Scientist: The target is the PilT protein domain protein from Clostridia.

Its sequence is MKKLRVYLDTSVISHLDQQDNPEYMQITKEFWKEVKKGKYEIVVSDIVFAELRRCSEPKRSILLRFLAEIEYNTIEISKEIRELAKEYIKNGIIPLKYIDDAIHIAAATVSQCDALVSWNFKHIVKLKTIQGINGVNKLVGYKEIQLVSPQMMLEEKE

The starting binder is MTPKERLEKIKEYYEQERFEDAYDVALAPFSDSKLQRLAMILSLFKDAGALKNKKIGRFVLKNIIKGLER

Modelled complex:
Amino acid sequence: MKKLRVYLDTSVISHLDQQDNPEYMQITKEFWKEVKKGKYEIVVSDIVFAELRRCSEPKRSILLRFLAEIEYNTIEISKEIRELAKEYIKNGIIPLKYIDDAIHIAAATVSQCDALVSWNFKHIVKLKTIQGINGVNKLVGYKEIQLVSPQMMLEEKE
Amino acid sequence: MTPKERLEKIKEYYEQERFEDAYDVALAPFSDSKLQRLAMILSLFKDAGALKNKKIGRFVLKNIIKGLER
Repeated sequence: MKKLRVYLDTSVISHLDQQDNPEYMQITKEFWKEVKKGKYEIVVSDIVFAELRRCSEPKRSILLRFLAEIEYNTIEISKEIRELAKEYIKNGIIPLKYIDDAIHIAAATVSQCDALVSWNFKHIVKLKTIQGINGVNKLVGYKEIQLVSPQMMLEEKE
Repeated sequence: MTPKERLEKIKEYYEQERFEDAYDVALAPFSDSKLQRLAMILSLFKDAGALKNKKIGRFVLKNIIKGLER
């Protein structure tokens, strides 16, 4: 099997329209070109849609139109996902205040994604988080997951 | 209308490219939480104007139908 199963957190989608960070916006748009070509099996969860619903217009509509350009699988935030997110917090990997970050990682893990893509360097794309998450995943019986930025998904250009 | 019957009607409208009609079926009084959840997602796309474009509307409905079948 060669098509990676890839979870997108809300930060990836939101950076498709991010005037405050045009460099990240452009990188995200380059990543989106690969997504539109069908390179990945895309997964998003209910928490992504809940976060987009709280986004103000016109940004919310712009982001939803980008999301409407691609094929993805939606997943519900199940009890299993919530319990795994609680394990990440219990083990000190993610602070309780940022439980939504833990829920994103748990959702990607439970749905058997190969990678979670995120711009969240503070809590997600961070060496201590990667090591802690995969330590807990191994102990409780889940597969390893890669936590990466959109830039890490791009092949080198000339 | 049972959840299965609603799914079949939504698929019928999807094949006819009648995406707003599919939305109306999905929005009708809910009998289960799965349809309600996906109808609320669909309403976000409808409010964004996504169901008026043939290509975009097709992707939106395809993703919703896929979610209903899981």

Colleague: All structures and outcomes here are computed predictions, and none has been tested by experiment.

Scientist: The binder's F59, in helix 4, rests against target E69, I70 and E71. Does the F59->T variant lose affinity for the target?

Colleague: No, it is predicted to gain affinity, and it becomes the incumbent, the design we build on. T59 touches only target I70. A small polar side chain may suit this glutamate-flanked spot better than an aromatic ring.

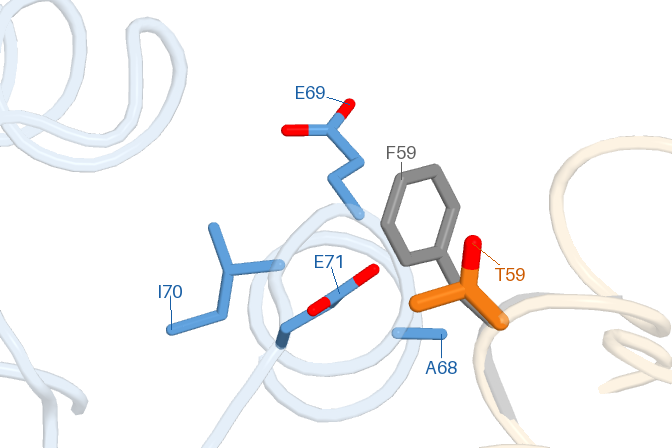
F59->T, with the old side chain in gray, the new one in orange, and target A68, E69, I70 and E71 in blue. Dashes in these pictures mark polar contacts in a single prediction; the text goes by what most predictions agree on, which may be fewer bonds.

Scientist: One turn along, binder N63 hydrogen-bonds to the backbone of target I70 and Y72 and lies against E71 and Y72. Does N63->V improve binding?

Colleague: No, it makes predicted binding far worse, and the candidate cannot be placed reliably on the target. Valine's side chain cannot hydrogen-bond, so losing the asparagine amide is the likely cause.

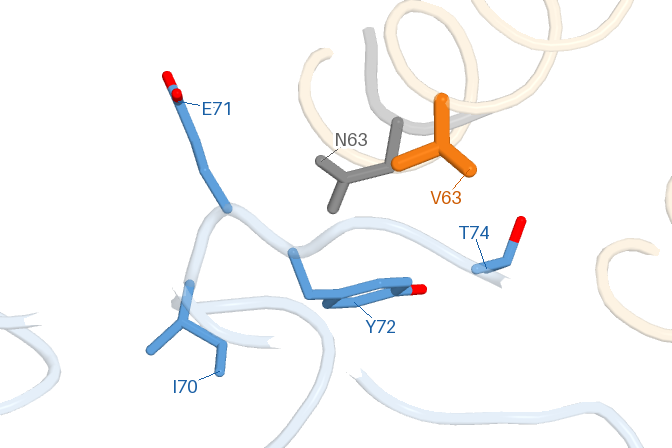
N63->V laid onto the earlier design's pose, beside target I70, E71, Y72 and T74.

Scientist: Binder R37, in helix 3, forms a salt bridge with target D46 and touches E76, while the binder's loop residue N53 has no steady contact. Would ordering R37->S with N53->D give me a better binder than I have now?

Colleague: No, the prediction is an equivalent binder, so the incumbent stays. S37 hydrogen-bonds to target D46, and D53 remains unengaged. Binder L38 gains contact with target T74, while binder A48 and R70 part from target L64 and N73, respectively. These changes may offset one another.

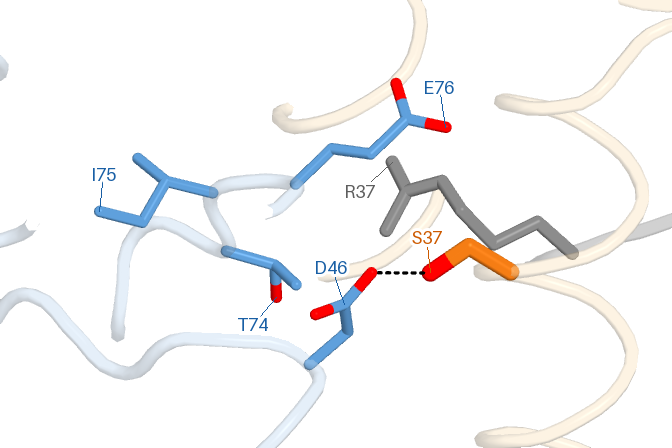
R37->S, with target D46, T74, I75 and E76.

Scientist: Take that same partner of target D46 on its own. Does the R37->N variant lose affinity?

Colleague: No, modelled affinity is preserved, and the incumbent keeps its arginine. N37 only grazes target D46, binder M40 settles against target R53, and binder R70 loses its bond to target N73. The salt bridge appears dispensable.

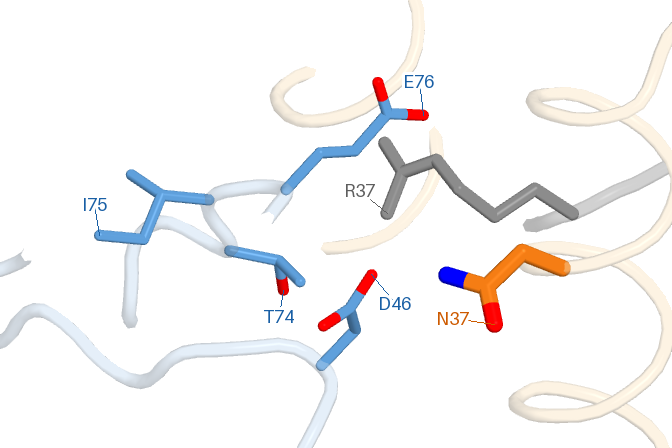
R37->N, with target D46, T74, I75 and E76.

Scientist: Binder A48, in helix 3, sits against target S61 and L64, and its backbone hydrogen-bonds to target R65. Binder G67, in helix 4, just brushes target T74. Does A48->Y with G67->L improve binding?

Colleague: No, computed binding is far worse, with no dependable bound arrangement. Both substitutions put bulk where a tiny residue faces the target, so crowding is plausible, but neither can be singled out.

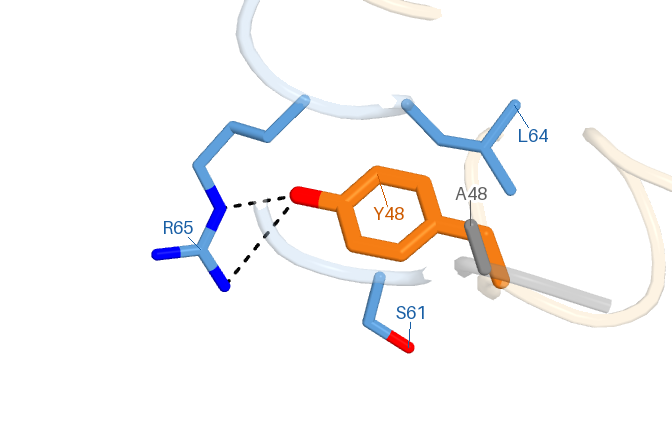
A48->Y, with target S61, L64 and R65.

Scientist: Binder F45, in helix 3, nestles among target F49, L64, L67 and A68. Would ordering F45->I give me a better binder?

Colleague: No, a worse binder is expected, and its placement is uncertain, so F45 stays. Isoleucine is hydrophobic too, but this shorter, branched side chain probably cannot fill the patch as the ring does.

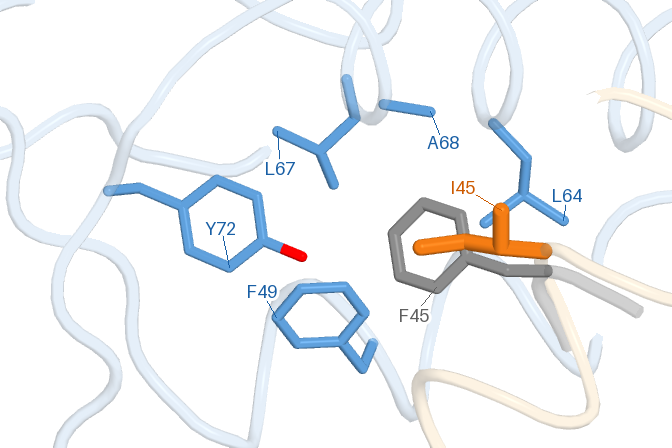
F45->I, with target F49, L64, L67, A68 and Y72.

Scientist: Binder V60, in helix 4, touches target A68. Does the V60->I variant lose affinity?

Colleague: No, predicted affinity is preserved, and the incumbent stands. I60 still touches target A68, but binder I56 no longer does. Binder S43 gains a hydrogen bond to target R53, while binder R70 loses its bond to target N73. The extra carbon seems merely to redistribute contacts.

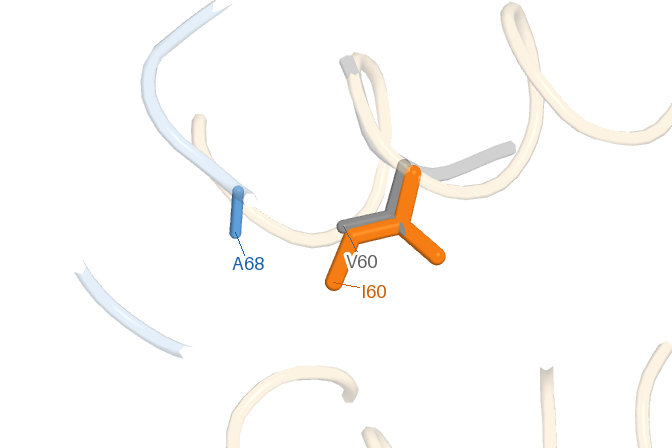
V60->I, with target A68.

Scientist: A50, in a binder loop, scarcely reaches target A68. Does A50->L improve binding?

Colleague: Yes, predicted binding improves, and this candidate becomes the incumbent. L50 lies against target L64 and R65, while binder A48 gives up its contacts with them and with target S61. Leucine probably covers the target's leucine and the nonpolar stem of its arginine well enough to outweigh that loss.

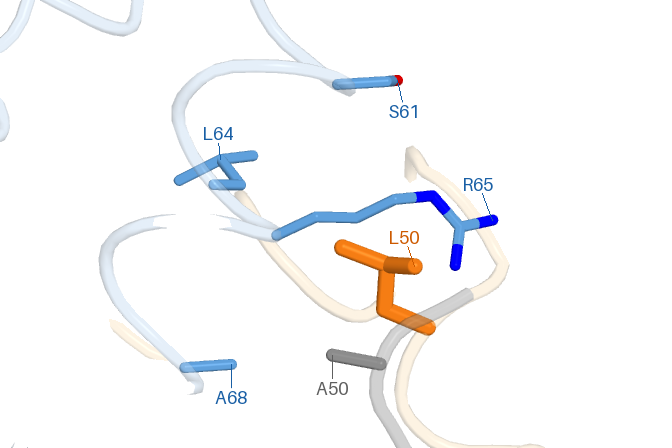
A50->L, with target S61, L64, R65 and A68.

Scientist: Binder I41, in helix 3, leans on target F49, and binder L50 now covers target L64 and R65. Would ordering I41->M with L50->P give me a better binder?

Colleague: No, a far worse binder is predicted, with no trustworthy complex. Proline may distort the loop while removing leucine's contacts, and flexible methionine may fit target F49 less well. This candidate cannot separate those effects.

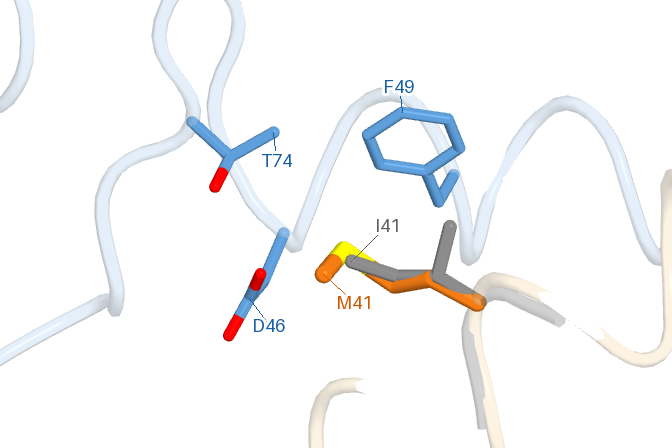
I41->M, with target D46, F49 and T74.

Scientist: Suppose only that leucine beside target L64 and R65 changes. Does the L50->D variant lose affinity?

Colleague: Yes, affinity is lost in the prediction, so L50 stays. D50 hardly reaches either residue, and binder M40 trades its backbone hydrogen bond to target R53 for simple packing. Despite the nearby arginine, this spot seems to prefer a nonpolar surface to a short, charged side chain.

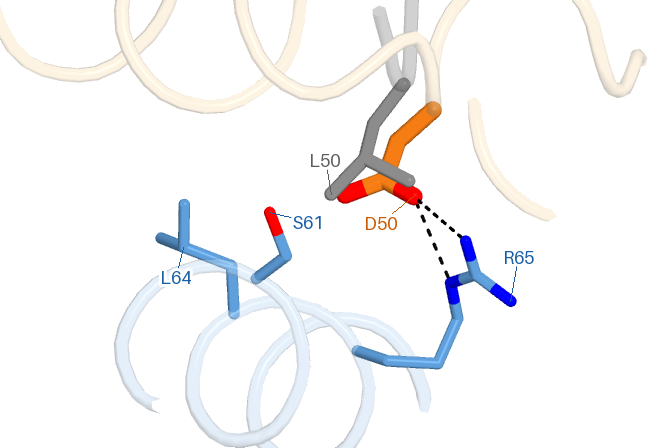
L50->D, with target S61, L64 and R65.

Scientist: Binder R37 pairs with target D46, and binder N63 holds the backbone of target I70 and Y72. Does R37->A with N63->Y improve binding?

Colleague: No, modelled binding is far worse, and no reliable complex emerges. Neither substitution is isolated here, but position 63 is the likelier cause, since valine also fares badly there and other replacements of R37 are tolerated.

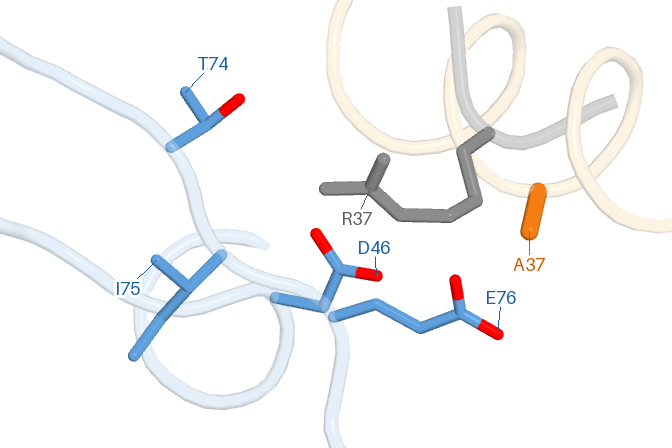
R37->A laid onto the earlier design's pose, beside target D46, T74, I75 and E76.

Scientist: Binder G67 makes only glancing contact with target T74. Would ordering G67->S give me a better binder?

Colleague: No, an equivalent binder is expected, so the incumbent keeps glycine. S67 does hydrogen-bond to target T74, but that bond may do little more than replace bonds to water.

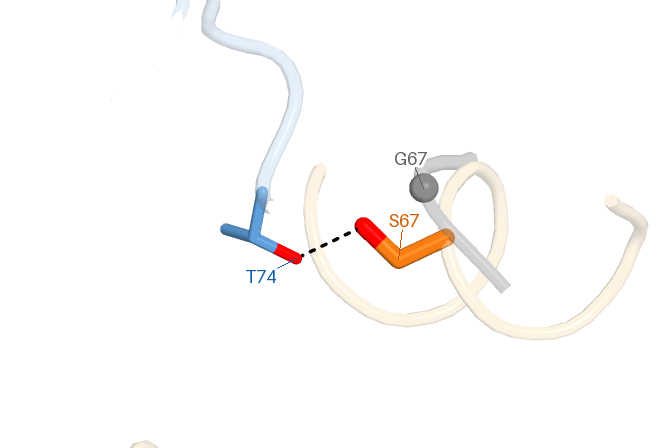
G67->S, with target T74.

Scientist: Binder I56, in helix 4, rests on target A68. Does the I56->L variant lose affinity?

Colleague: No, it gains predicted affinity and takes over as incumbent. L56 spans target R65, A68 and E69, while binder A48 and T59 pick up contact with target S61 and I70, respectively. Leucine branches farther from the backbone, which probably lets it spread along the target helix.

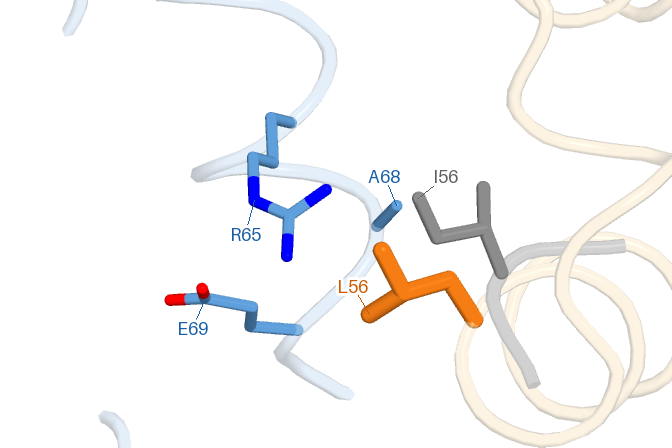
I56->L, with target R65, A68 and E69.

Scientist: Binder L44, in helix 3, fits among target F49, R53 and L64. Does L44->W improve binding?

Colleague: No, it makes computed binding far worse. W44 keeps target F49 and R53 but misses L64. Binder M40 and S43 lose their hydrogen bonds to target R53, although binder R37 gains a salt bridge to target E76. The large indole probably fits poorly and disturbs its neighbours.

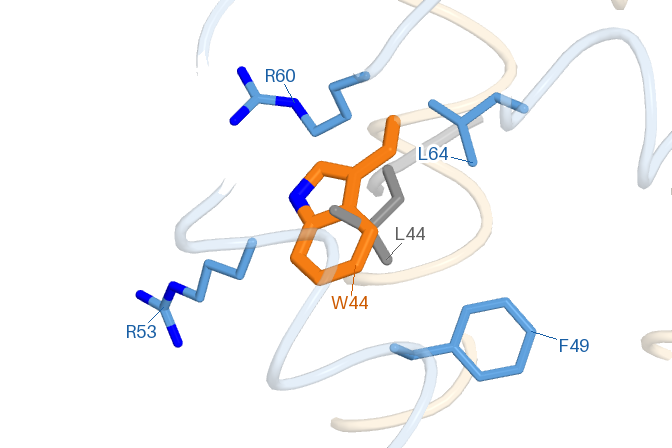
L44->W, with target F49, R53, R60 and L64.

Scientist: Binder L38, also in helix 3, only skims target T74. Would ordering L38->Q give me a better binder?

Colleague: Yes, a better binder is predicted, and the substitution is carried forward. Q38 hydrogen-bonds to target T74, and binder R37 gains a salt bridge to target E76. Binder M40 and S43 lose their bonds to target R53, and binder L56 slips off target R65. An amide plausibly suits the threonine hydroxyl better than leucine does, though such mixed changes do not fully explain the gain.

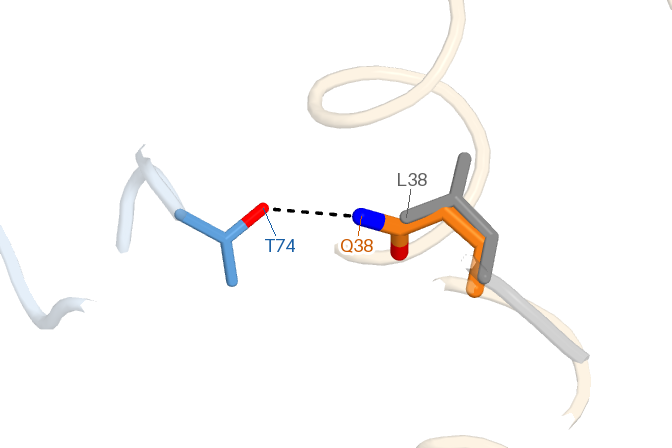
L38->Q, with target T74.

Scientist: The binder's loop residues F30 and R70 have no consistent target contact in the incumbent. Does the variant with F30->T and R70->Q lose affinity?

Colleague: No, it is predicted to gain affinity, and both substitutions are kept. Q70 hydrogen-bonds to the backbone of target T74, binder L56 regains target R65, and T30 has no steady partner on the target. The new bond may help, or T30 may act through the binder's own fold, so neither gets sole credit.

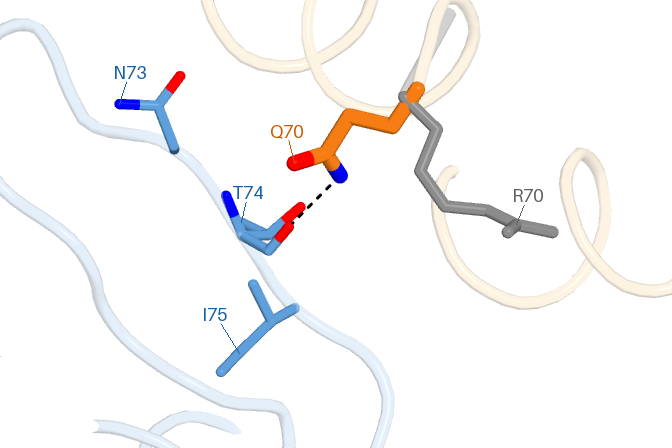
R70->Q, with target N73, T74 and I75.

Scientist: Which candidate is best overall?

Colleague: That one, carrying F30->T, L38->Q, A50->L, I56->L, F59->T and R70->Q. It is predicted to bind far better than the start, with a confidently modelled interface.

Its sequence is MTPKERLEKIKEYYEQERFEDAYDVALAPTSDSKLQRQAMILSLFKDAGLLKNKKLGRTVLKNIIKGLEQ

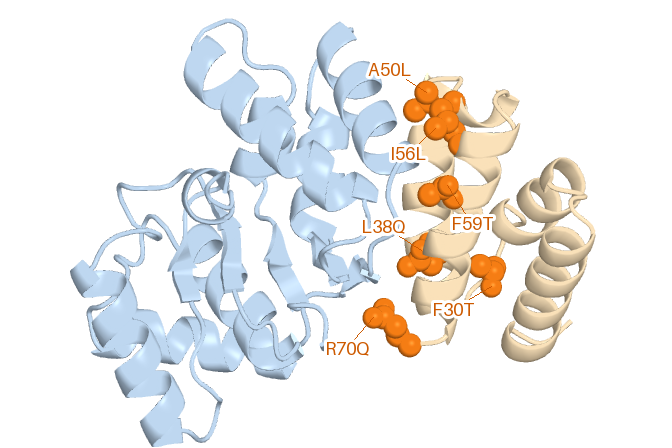
The whole final complex, with the target in pale blue, the binder in pale orange, and side chains that differ from the start as orange spheres.

Scientist: So what does this target want from a binder?

Colleague: The predictions favor closely fitted hydrophobic side chains on the target's helical patch of F49, L64, L67 and A68. Binder I41, L44 and F45 supply that core, and leucines at binder positions 50 and 56 extend it toward target R65 and E69.

Along the target's loop and strand from I70 to T74, they favor polar side chains. Binder N63 appears central, its amide bonding to the target backbone. Threonine suits binder position 59 and glutamine suits 38, while Q70 is supported only together with T30. Binder K62 adds a salt bridge to target E71 and binder K66 a bond to the backbone of target Y72, though no candidate probes their worth.

The predictions argue against replacing binder N63, putting isoleucine at 45, tryptophan at 44 or aspartate at 50. They also disfavor adding bulk at 48 and 67 together, or combining M41 with P50. Binder positions 37, 60 and 67 tolerate modest changes with no predicted gain, so a salt bridge or hydrogen bond alone is not enough reason to choose a side chain.